User: The target is S-adenosylmethionine decarboxylase proenzyme from the Parcubacteria group.

Target sequence: MKKKFTKTHHIIFDAFDCNKKFLNDEKFILEILFEIPKIIKMRILSGPNLVRDYDKINPGITGFAIIDKSHISIHTFVKTREIYIDVFSCQKFDYQKIKKYLFSKLKVKPEKVETLEIKYPWEK

Starting nanobody: QVQLQESGGGLVQAGGSLRLSCAASGTLFDILYMGWYRQAPGKEREFVAAILGGGLPIYADSVKGRFTISRDNAKNTVYLQMNSLKPEDTAVYYCAVLVKDGRTGEFFQYWGQGTQVTVSS

In silico complex, binder last:
């Protein structure tokens, strides 16, 4: 057998020095969670849902959506101006379209972004 | 606690129209979005449309241009006007809302019981 494991696709988009108002805005986070599935042509199956972290030191928002055999997660840290976005799927999706949208939506410069396509050891 | 009441489903011929409504009631809450999902027999439940608290409508590609979502904020009621209906639109339609509890600040998603829409060819 050539394949023993499910082929998965996972992009990380972490941005820094973000606008604090965006990171603390529940509607802004929801817009991203609704828009990414449209960009990658996947249906939303559950959510989006949010949880607010009321940590006095570094409050933020966690958002999550279940999409076609996949999920999207977002975490924000308002005082340190960070956002962490994960898109994971068992189906291939266009990484470049997601990155382009997020750069435009967050209004962040490339040098303030760490983005990564996760490669698993069995995908040589 | 939030309770949802859907109405407006039924049987309609292809090309016809239906209007769904969903009223939210309960304790003090801030509605972040109201919307609709649907589930056909043997298929996954899928997003149809939502309207965010500021009035921004969002549609699944499969219904855009045929369905219109609107909201009456005074009644906490969302409406889905479904035009140019196709047999593929046959499903149980579920109202869904995301609320922020006014007392605790916690977020909750609530679902209605569902209303059947059947589009005959």
């Amino acid at each position: 057998m050539k394949k023993k494991f499910t082929k998965t696709h996972h992009i990380i988009f972490d941005a820094f020095d973000c606008n604090k108002k965006f990171l603390n805005d529940e509607k802004f986070i929801l817009e991203i969670l609704f828009e990414i599935p449209k960009i990658i042509k996947m249906r939303i199956l559950s959510g989006p849902n949010l949880v607010r972290d009321y940590d006095k030191i570094n409050p933020g928002i966690t958002g999550f959506a279940i999409i076609d055999k996949s999920h999207i997660s977002i975490h924000t840290f308002v005082k340190t101006r960070e956002i962490y976005i994960d898109v994971f799927s068992c189906q291939k999706f266009d990484y470049q379209k997601i990155k382009k949208y997020l750069f435009s939506k967050l209004k962040v410069k490339p040098e303030k972004v760490e983005t990564l396509e996760i490669k698993y050891p069995w995908e040589k | 606690q939030v309770q949802l009441q859907e109405s407006g489903g039924g049987l309609v011929q292809a090309g016809g129209s239906l209007r769904l409504s969903c009223a939210a009631s309960g304790t003090l809450f801030d509605i972040l979005y109201m919307g609709w999902y649907r589930q056909a027999p043997g298929k996954e439940r899928e997003f149809v449309a939502a309207i965010l608290g500021g009035g921004l409508p969002i549609y699944a590609d499969s219904v855009k241009g045929r369905f219109t979502i609107s909201r009456d904020n005074a009644k906490n009621t969302v409406y889905l006007q479904m035009n140019s209906l196709k047999p593929e639109d046959t499903a149980v339609y579920y109202c869904a809302v995301l609320v922020k509890d006014g007392r605790t600040g916690e977020f909750f998603q609530y679902w209605g019981q569902g209303t059947q829409v059947t589009v005959s060819s």

Expert: Every structure and outcome here is a prediction, with no binding measurement behind it.

User: With each chain numbered sequentially, the first step gives the binder tryptophan in place of Tyr59, arginine in place of Leu98 and isoleucine in place of Gly105. Leu98, in CDR3, rests against target Leu30 and Asn49, while the other two make only glancing contact. What happens?

Expert: The variant ranks far lower than the starting design, which remains the baseline. No reliable binding arrangement emerges. A charge beside hydrophobic target Leu30 may be costly, but the three effects cannot be separated.

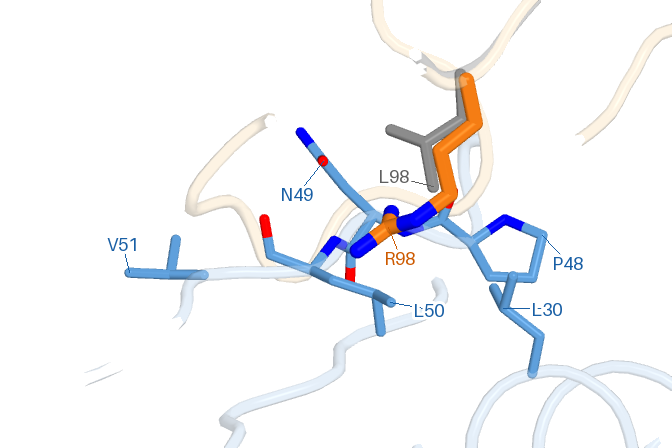
Arginine (orange) in place of binder Leu98 (gray), overlaid on the baseline pose, with target Leu30 and Asn49 (blue). The close-ups each come from a single predicted structure, whose polar contacts are dashed; a bond that most other predictions lack is treated as absent in the text.

User: What about arginine in place of Ala50, glutamate in place of Ile58 and proline in place of Gly105? The first two, in CDR2, lie against target Phe34, and Gly105 grazes target Tyr54.

Expert: This is a much poorer predicted binder, and its position on the target is uncertain. Two charged side chains are probably ill suited to surrounding an aromatic ring.

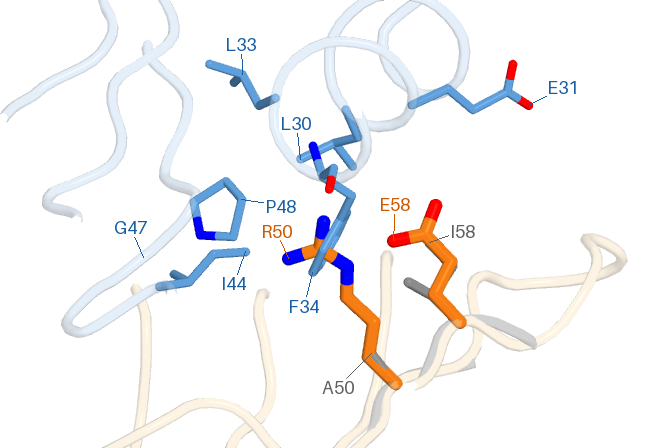
Arginine and glutamate in place of binder Ala50 and Ile58, overlaid on the baseline pose, with target Glu31 and Phe34.

User: And phenylalanine in place of Tyr59 with asparagine in place of Leu98? Tyr59 brushes target Lys38, and Leu98 meets target Leu30 and Asn49.

Expert: The pair ranks lower. Phe59 has no stable contact, Asn98 only skims target Pro48 and Asn49, and binder Tyr37 loses its packing against target Ile44. Giving up leucine's hydrophobic contact may explain the drop.

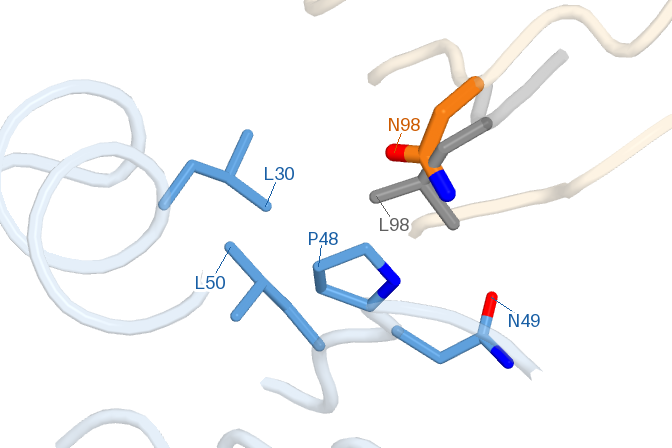
Asparagine in place of binder Leu98, with target Leu30, Pro48 and Asn49.

User: Next is histidine in place of Tyr33 and proline in place of Leu56. Tyr33, in CDR1, nestles among target Leu30, Phe34 and Pro48 and hydrogen-bonds to the Pro48 backbone. Leu56 touches target Glu31.

Expert: The step is predicted to be strongly deleterious, leaving no dependable pose. Histidine may be too short to reproduce tyrosine's packing and hydrogen bond, and proline could distort CDR2.

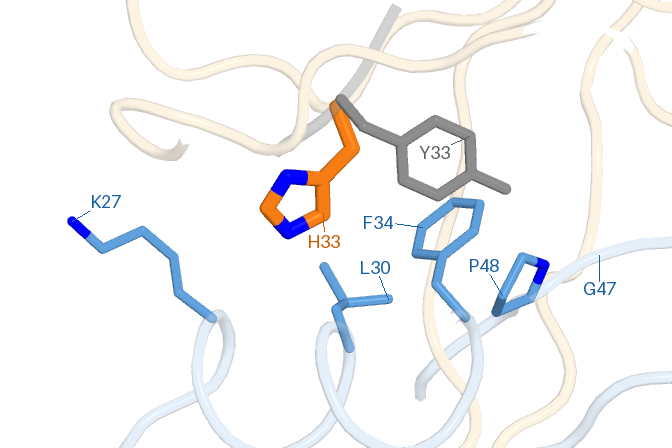
Histidine in place of binder Tyr33, overlaid on the baseline pose, with target Leu30, Phe34 and Pro48.

User: Suppose the binder has leucine in place of Tyr33, lysine in place of Tyr59 and asparagine in place of Leu98. Tyr33 and Leu98 both contact target Leu30, while Tyr59 grazes target Lys38.

Expert: It ranks far lower and cannot be placed with confidence. Leucine is hydrophobic but lacks the hydroxyl that reaches the target backbone, which plausibly adds to any cost of Asn98.

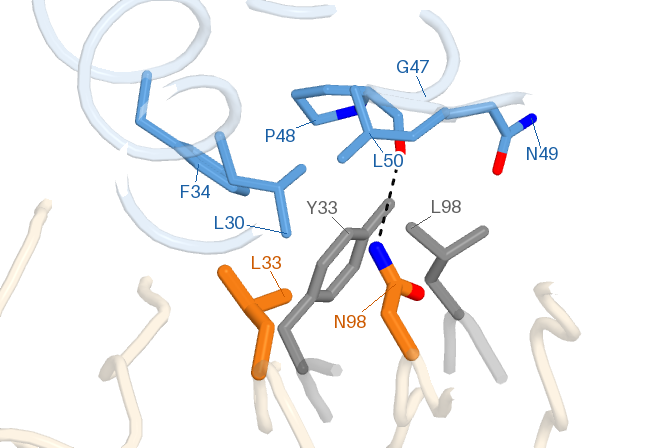
Leucine and asparagine in place of binder Tyr33 and Leu98, with target Leu30, Phe34 and Pro48.

User: How about lysine in place of Leu32, valine in place of Tyr33 and isoleucine in place of Gln109? Leu32 joins Tyr33 on target Leu30, and Gln109 skims the target loop from Ser46 to Pro48.

Expert: The result is a far poorer predicted binder with no trustworthy contacts to inspect. Valine likely leaves much of tyrosine's space empty, while lysine brings charge to a nonpolar patch.

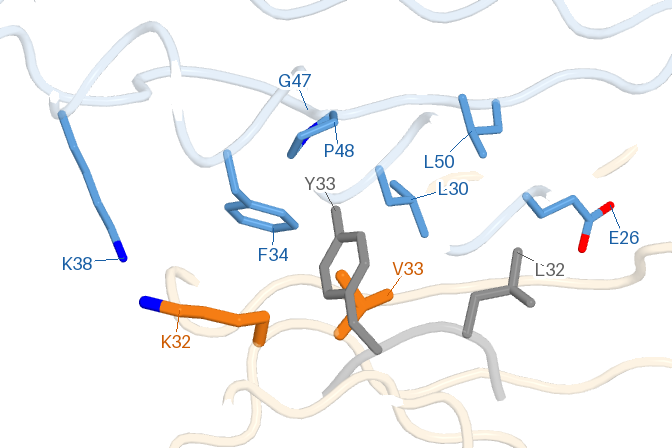
Lysine and valine in place of binder Leu32 and Tyr33, with target Leu30, Phe34 and Pro48.

User: What of tryptophan in place of Tyr33, leucine in place of Gly54 and arginine in place of Leu98? Gly54 lightly touches target Lys27, and the other two share target Leu30.

Expert: These rank far lower, with no clear binding mode. Tryptophan is aromatic, but its bulk and differently placed hydrogen-bond donor may not suit the site. Arg98 could equally be responsible.

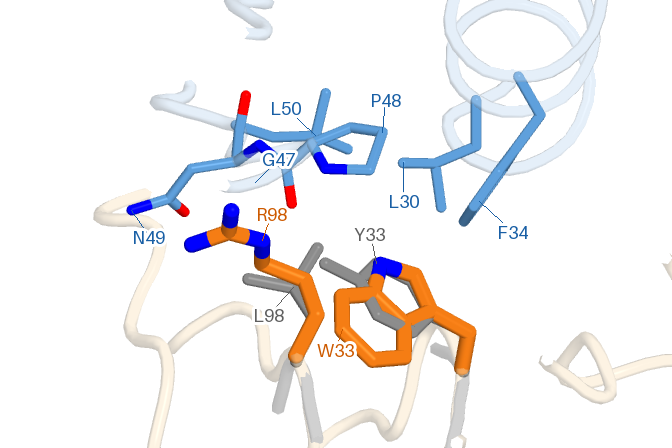
Tryptophan and arginine in place of binder Tyr33 and Leu98, overlaid on the baseline pose, with target Leu30, Pro48 and Asn49.

User: This step has glycine in place of Ala50, serine in place of Tyr59 and glycine in place of Phe107. Ala50 meets target Phe34, Tyr59 brushes target Lys38, and Phe107 in CDR3 covers target Glu26, Leu50, Val51 and Arg52.

Expert: It is predicted to be roughly neutral, so the baseline stays. Ser59 still brushes Lys38, Gly50 loses Phe34, and binder Tyr37 stops packing against target Ile44 and Leu45. However, the Gly107 backbone hydrogen-bonds to target Asn49 and Leu50, and binder Gly105 to the target Arg52 backbone. Binder Lys64 also no longer sits near the like-charged Lys38. The new bonds along the target strand may offset the lost packing.

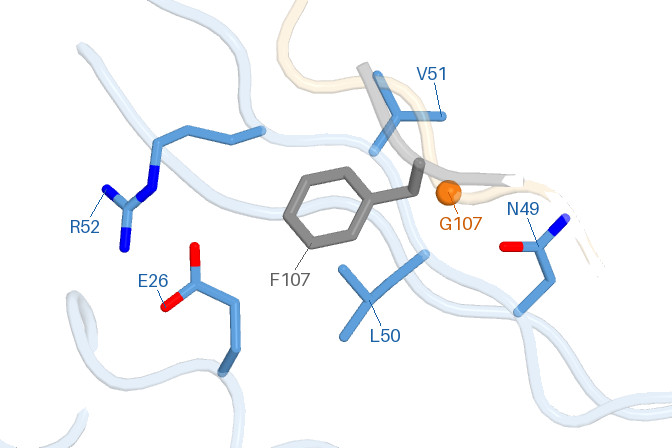
Glycine in place of binder Phe107, with target Asn49, Leu50 and Arg52.

User: What follows from histidine in place of Tyr33 with tyrosine in place of Leu52? Both original residues lean on target Phe34.

Expert: The design ranks far lower, and its pose is unresolved. Every variant lacking Tyr33 fares this way, suggesting that it anchors the interface, though it is never replaced alone.

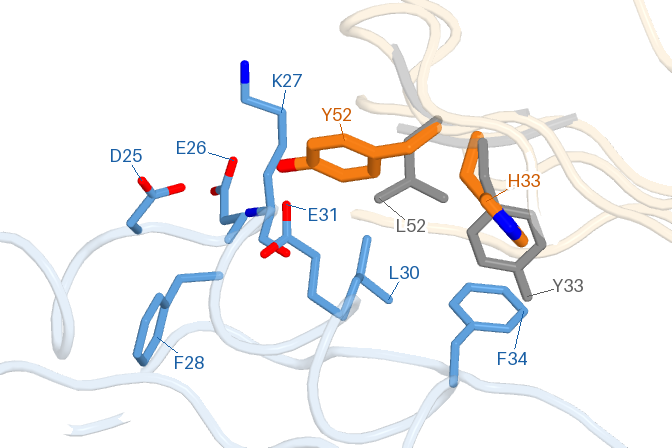
Histidine and tyrosine in place of binder Tyr33 and Leu52, overlaid on the baseline pose, with target Lys27, Leu30 and Phe34.

User: And tyrosine in place of both Ile58 and Phe107? Ile58 contacts target Phe34, and Phe107 spans target Glu26 and the strand from Leu50 to Arg52.

Expert: This ranks higher and becomes the baseline. Tyr58 keeps Phe34 and adds target Glu31. Tyr107 retains the ring's packing while hydrogen-bonding to Glu26 and Arg52. A hydroxyl probably suits this charged rim, although either replacement could supply the gain.

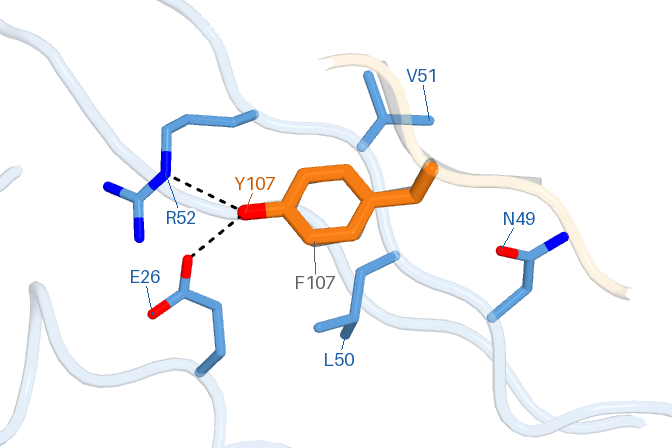
Tyrosine in place of binder Phe107, with target Glu26, Leu50, Val51 and Arg52.

User: Now take valine in place of Leu32, proline in place of Ala50 and serine in place of Tyr58. Leu32 touches target Leu30, Ala50 target Phe34, and Tyr58 target Glu31 and Phe34.

Expert: The combination is predicted to be strongly deleterious, with no convincing pose. Smaller side chains at 32 and 58 may uncover the target helix, and proline could disturb the binder's backbone.

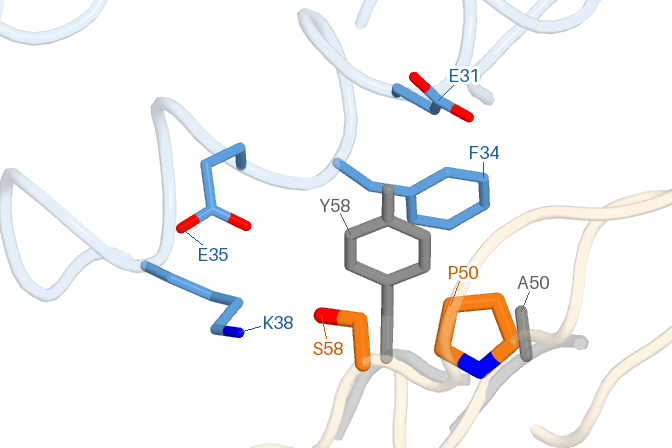
Proline and serine in place of binder Ala50 and Tyr58, overlaid on the baseline pose, with target Glu31 and Phe34.

User: What about isoleucine in place of Leu52 and glutamine in place of Glu106? In this baseline, Leu52 lies against target Lys27 and Phe34, while Glu106 has no consistent partner.

Expert: That makes a better predicted binder, and both replacements carry forward. Ile52 reaches target Leu30 and Glu31 as well as Lys27 and Phe34, and Gln106 hydrogen-bonds to the target Arg52 backbone. Binder Leu98 loses its packing against target Asn49. Isoleucine's earlier branch may fit the helix more closely, but the new bond could also contribute.

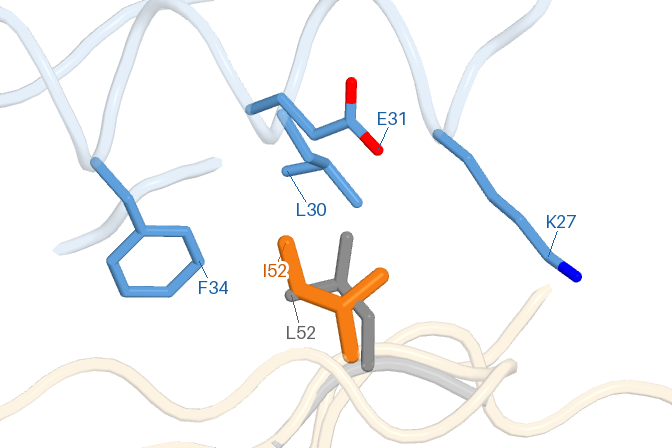
Isoleucine in place of binder Leu52, with target Lys27, Leu30, Glu31 and Phe34.

User: How do glutamate in place of Ala50 and aspartate in place of Lys100 fare? Ala50 abuts target Phe34. Lys100 forms a salt bridge with target Glu26 but sits near the positive target Arg52.

Expert: They rank far lower, and the binder has no settled position. Aspartate would presumably turn attraction to Glu26 into repulsion, and glutamate may be too large and polar for alanine's niche.

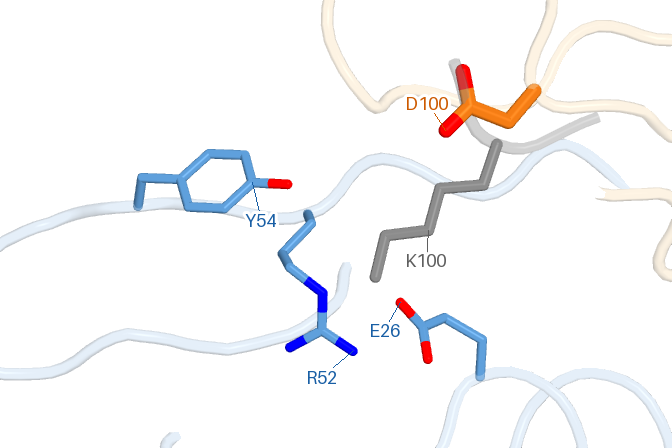
Aspartate in place of binder Lys100, with target Glu26, Arg52 and Tyr54.

User: Consider serine in place of Gly53, asparagine in place of Gly54 and methionine in place of Gln109. Gly53 grazes target Lys27, Gly54 now has no stable contact, and Gln109 skims target Gly47 to Asn49.

Expert: The step is predicted to be beneficial, and all three join the baseline. Ser53 still only grazes Lys27, but Asn54 rests against it and hydrogen-bonds to target Glu31. Met109 settles onto target Gly47. Firmer contact with both helix and loop probably helps, with the shares unknown.

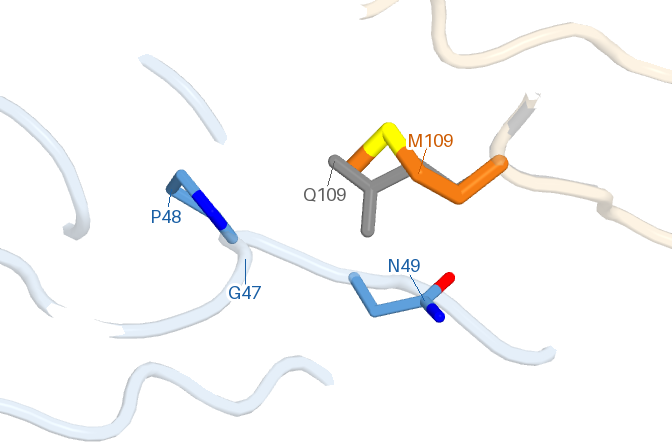
Methionine in place of binder Gln109, with target Gly47, Pro48 and Asn49.

User: And leucine in place of Ile52 with tryptophan in place of Leu98? Ile52 covers target Lys27, Leu30, Glu31 and Phe34, while Leu98 now only brushes target Leu30 and Pro48 to Leu50.

Expert: This ranks far lower, so the baseline holds. Leu52 keeps only Phe34, and Trp98 presses against target Asn49 and Leu50. Binder Lys100 gains a hydrogen bond to target Tyr54, but binder Gly105 and Tyr107 lose theirs to target Tyr54 and Arg52, and binder Tyr37 loses its packing against target Ile44. Since earlier baselines tolerate Leu52, tryptophan's bulk may be shifting CDR3 and compounding the loss of helix contact.

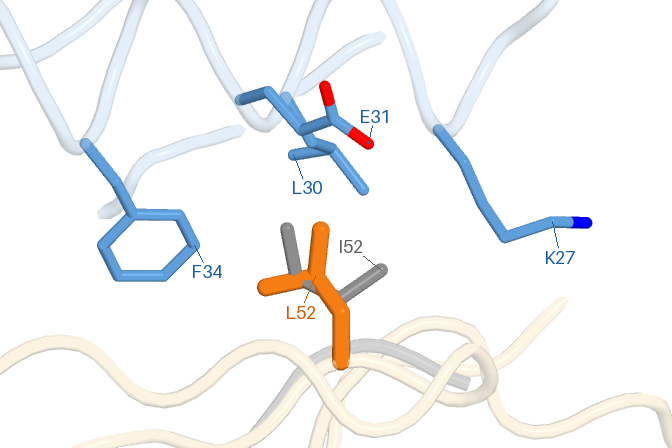
Leucine in place of binder Ile52, with target Lys27, Leu30, Glu31 and Phe34.

User: Which design is best overall?

Expert: The current baseline, which ranks far higher than the start and has a confidently predicted interface. It carries Ile52, Ser53, Asn54, Tyr58, Gln106, Tyr107 and Met109, although the Gln106 hydrogen bond and the packing of Tyr58 against target Glu31 do not persist.

Its sequence: QVQLQESGGGLVQAGGSLRLSCAASGTLFDILYMGWYRQAPGKEREFVAAIISNGLPYYADSVKGRFTISRDNAKNTVYLQMNSLKPEDTAVYYCAVLVKDGRTGQYFMYWGQGTQVTVSS

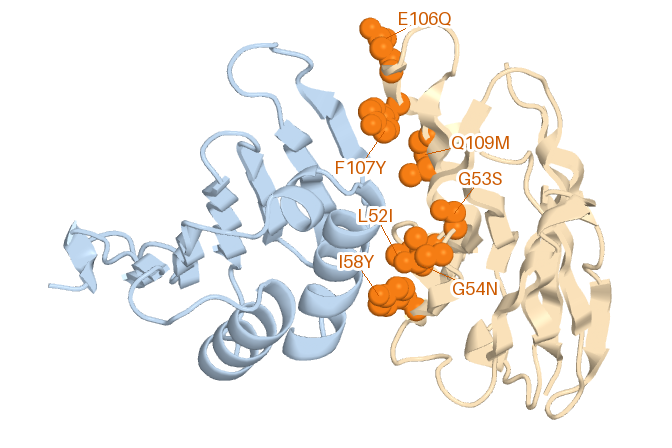
The whole final complex, with the target pale blue, the binder pale orange and side chains that differ from the start as orange spheres.

User: What does this target want from a binder?

Expert: The predictions favor hydrophobic cover over target Leu30 and Phe34. Binder Tyr33 appears central, combining ring packing with a hydrogen bond to the target Pro48 backbone, supported by a small residue at 50, isoleucine at 52 and tyrosine at 58. Binder framework residues Tyr37, Glu44, Glu46 and Phe47 engage the target loop from Arg43 to Gly47 through aromatic packing, hydrogen bonds and salt bridges, though no step replaces them.

Around that core, the predictions favor polar partners for the target's charges: binder Lys100 for Glu26, Tyr107 for Glu26 and Arg52, and Asn54 for Glu31. Because replacements come in groups, each preference is an inference. On that basis, the changes to avoid in the binder are replacing Tyr33, adding charge at 50 or 58, reversing the charge at 100, and putting proline at 50 or a polar or very bulky side chain at 98.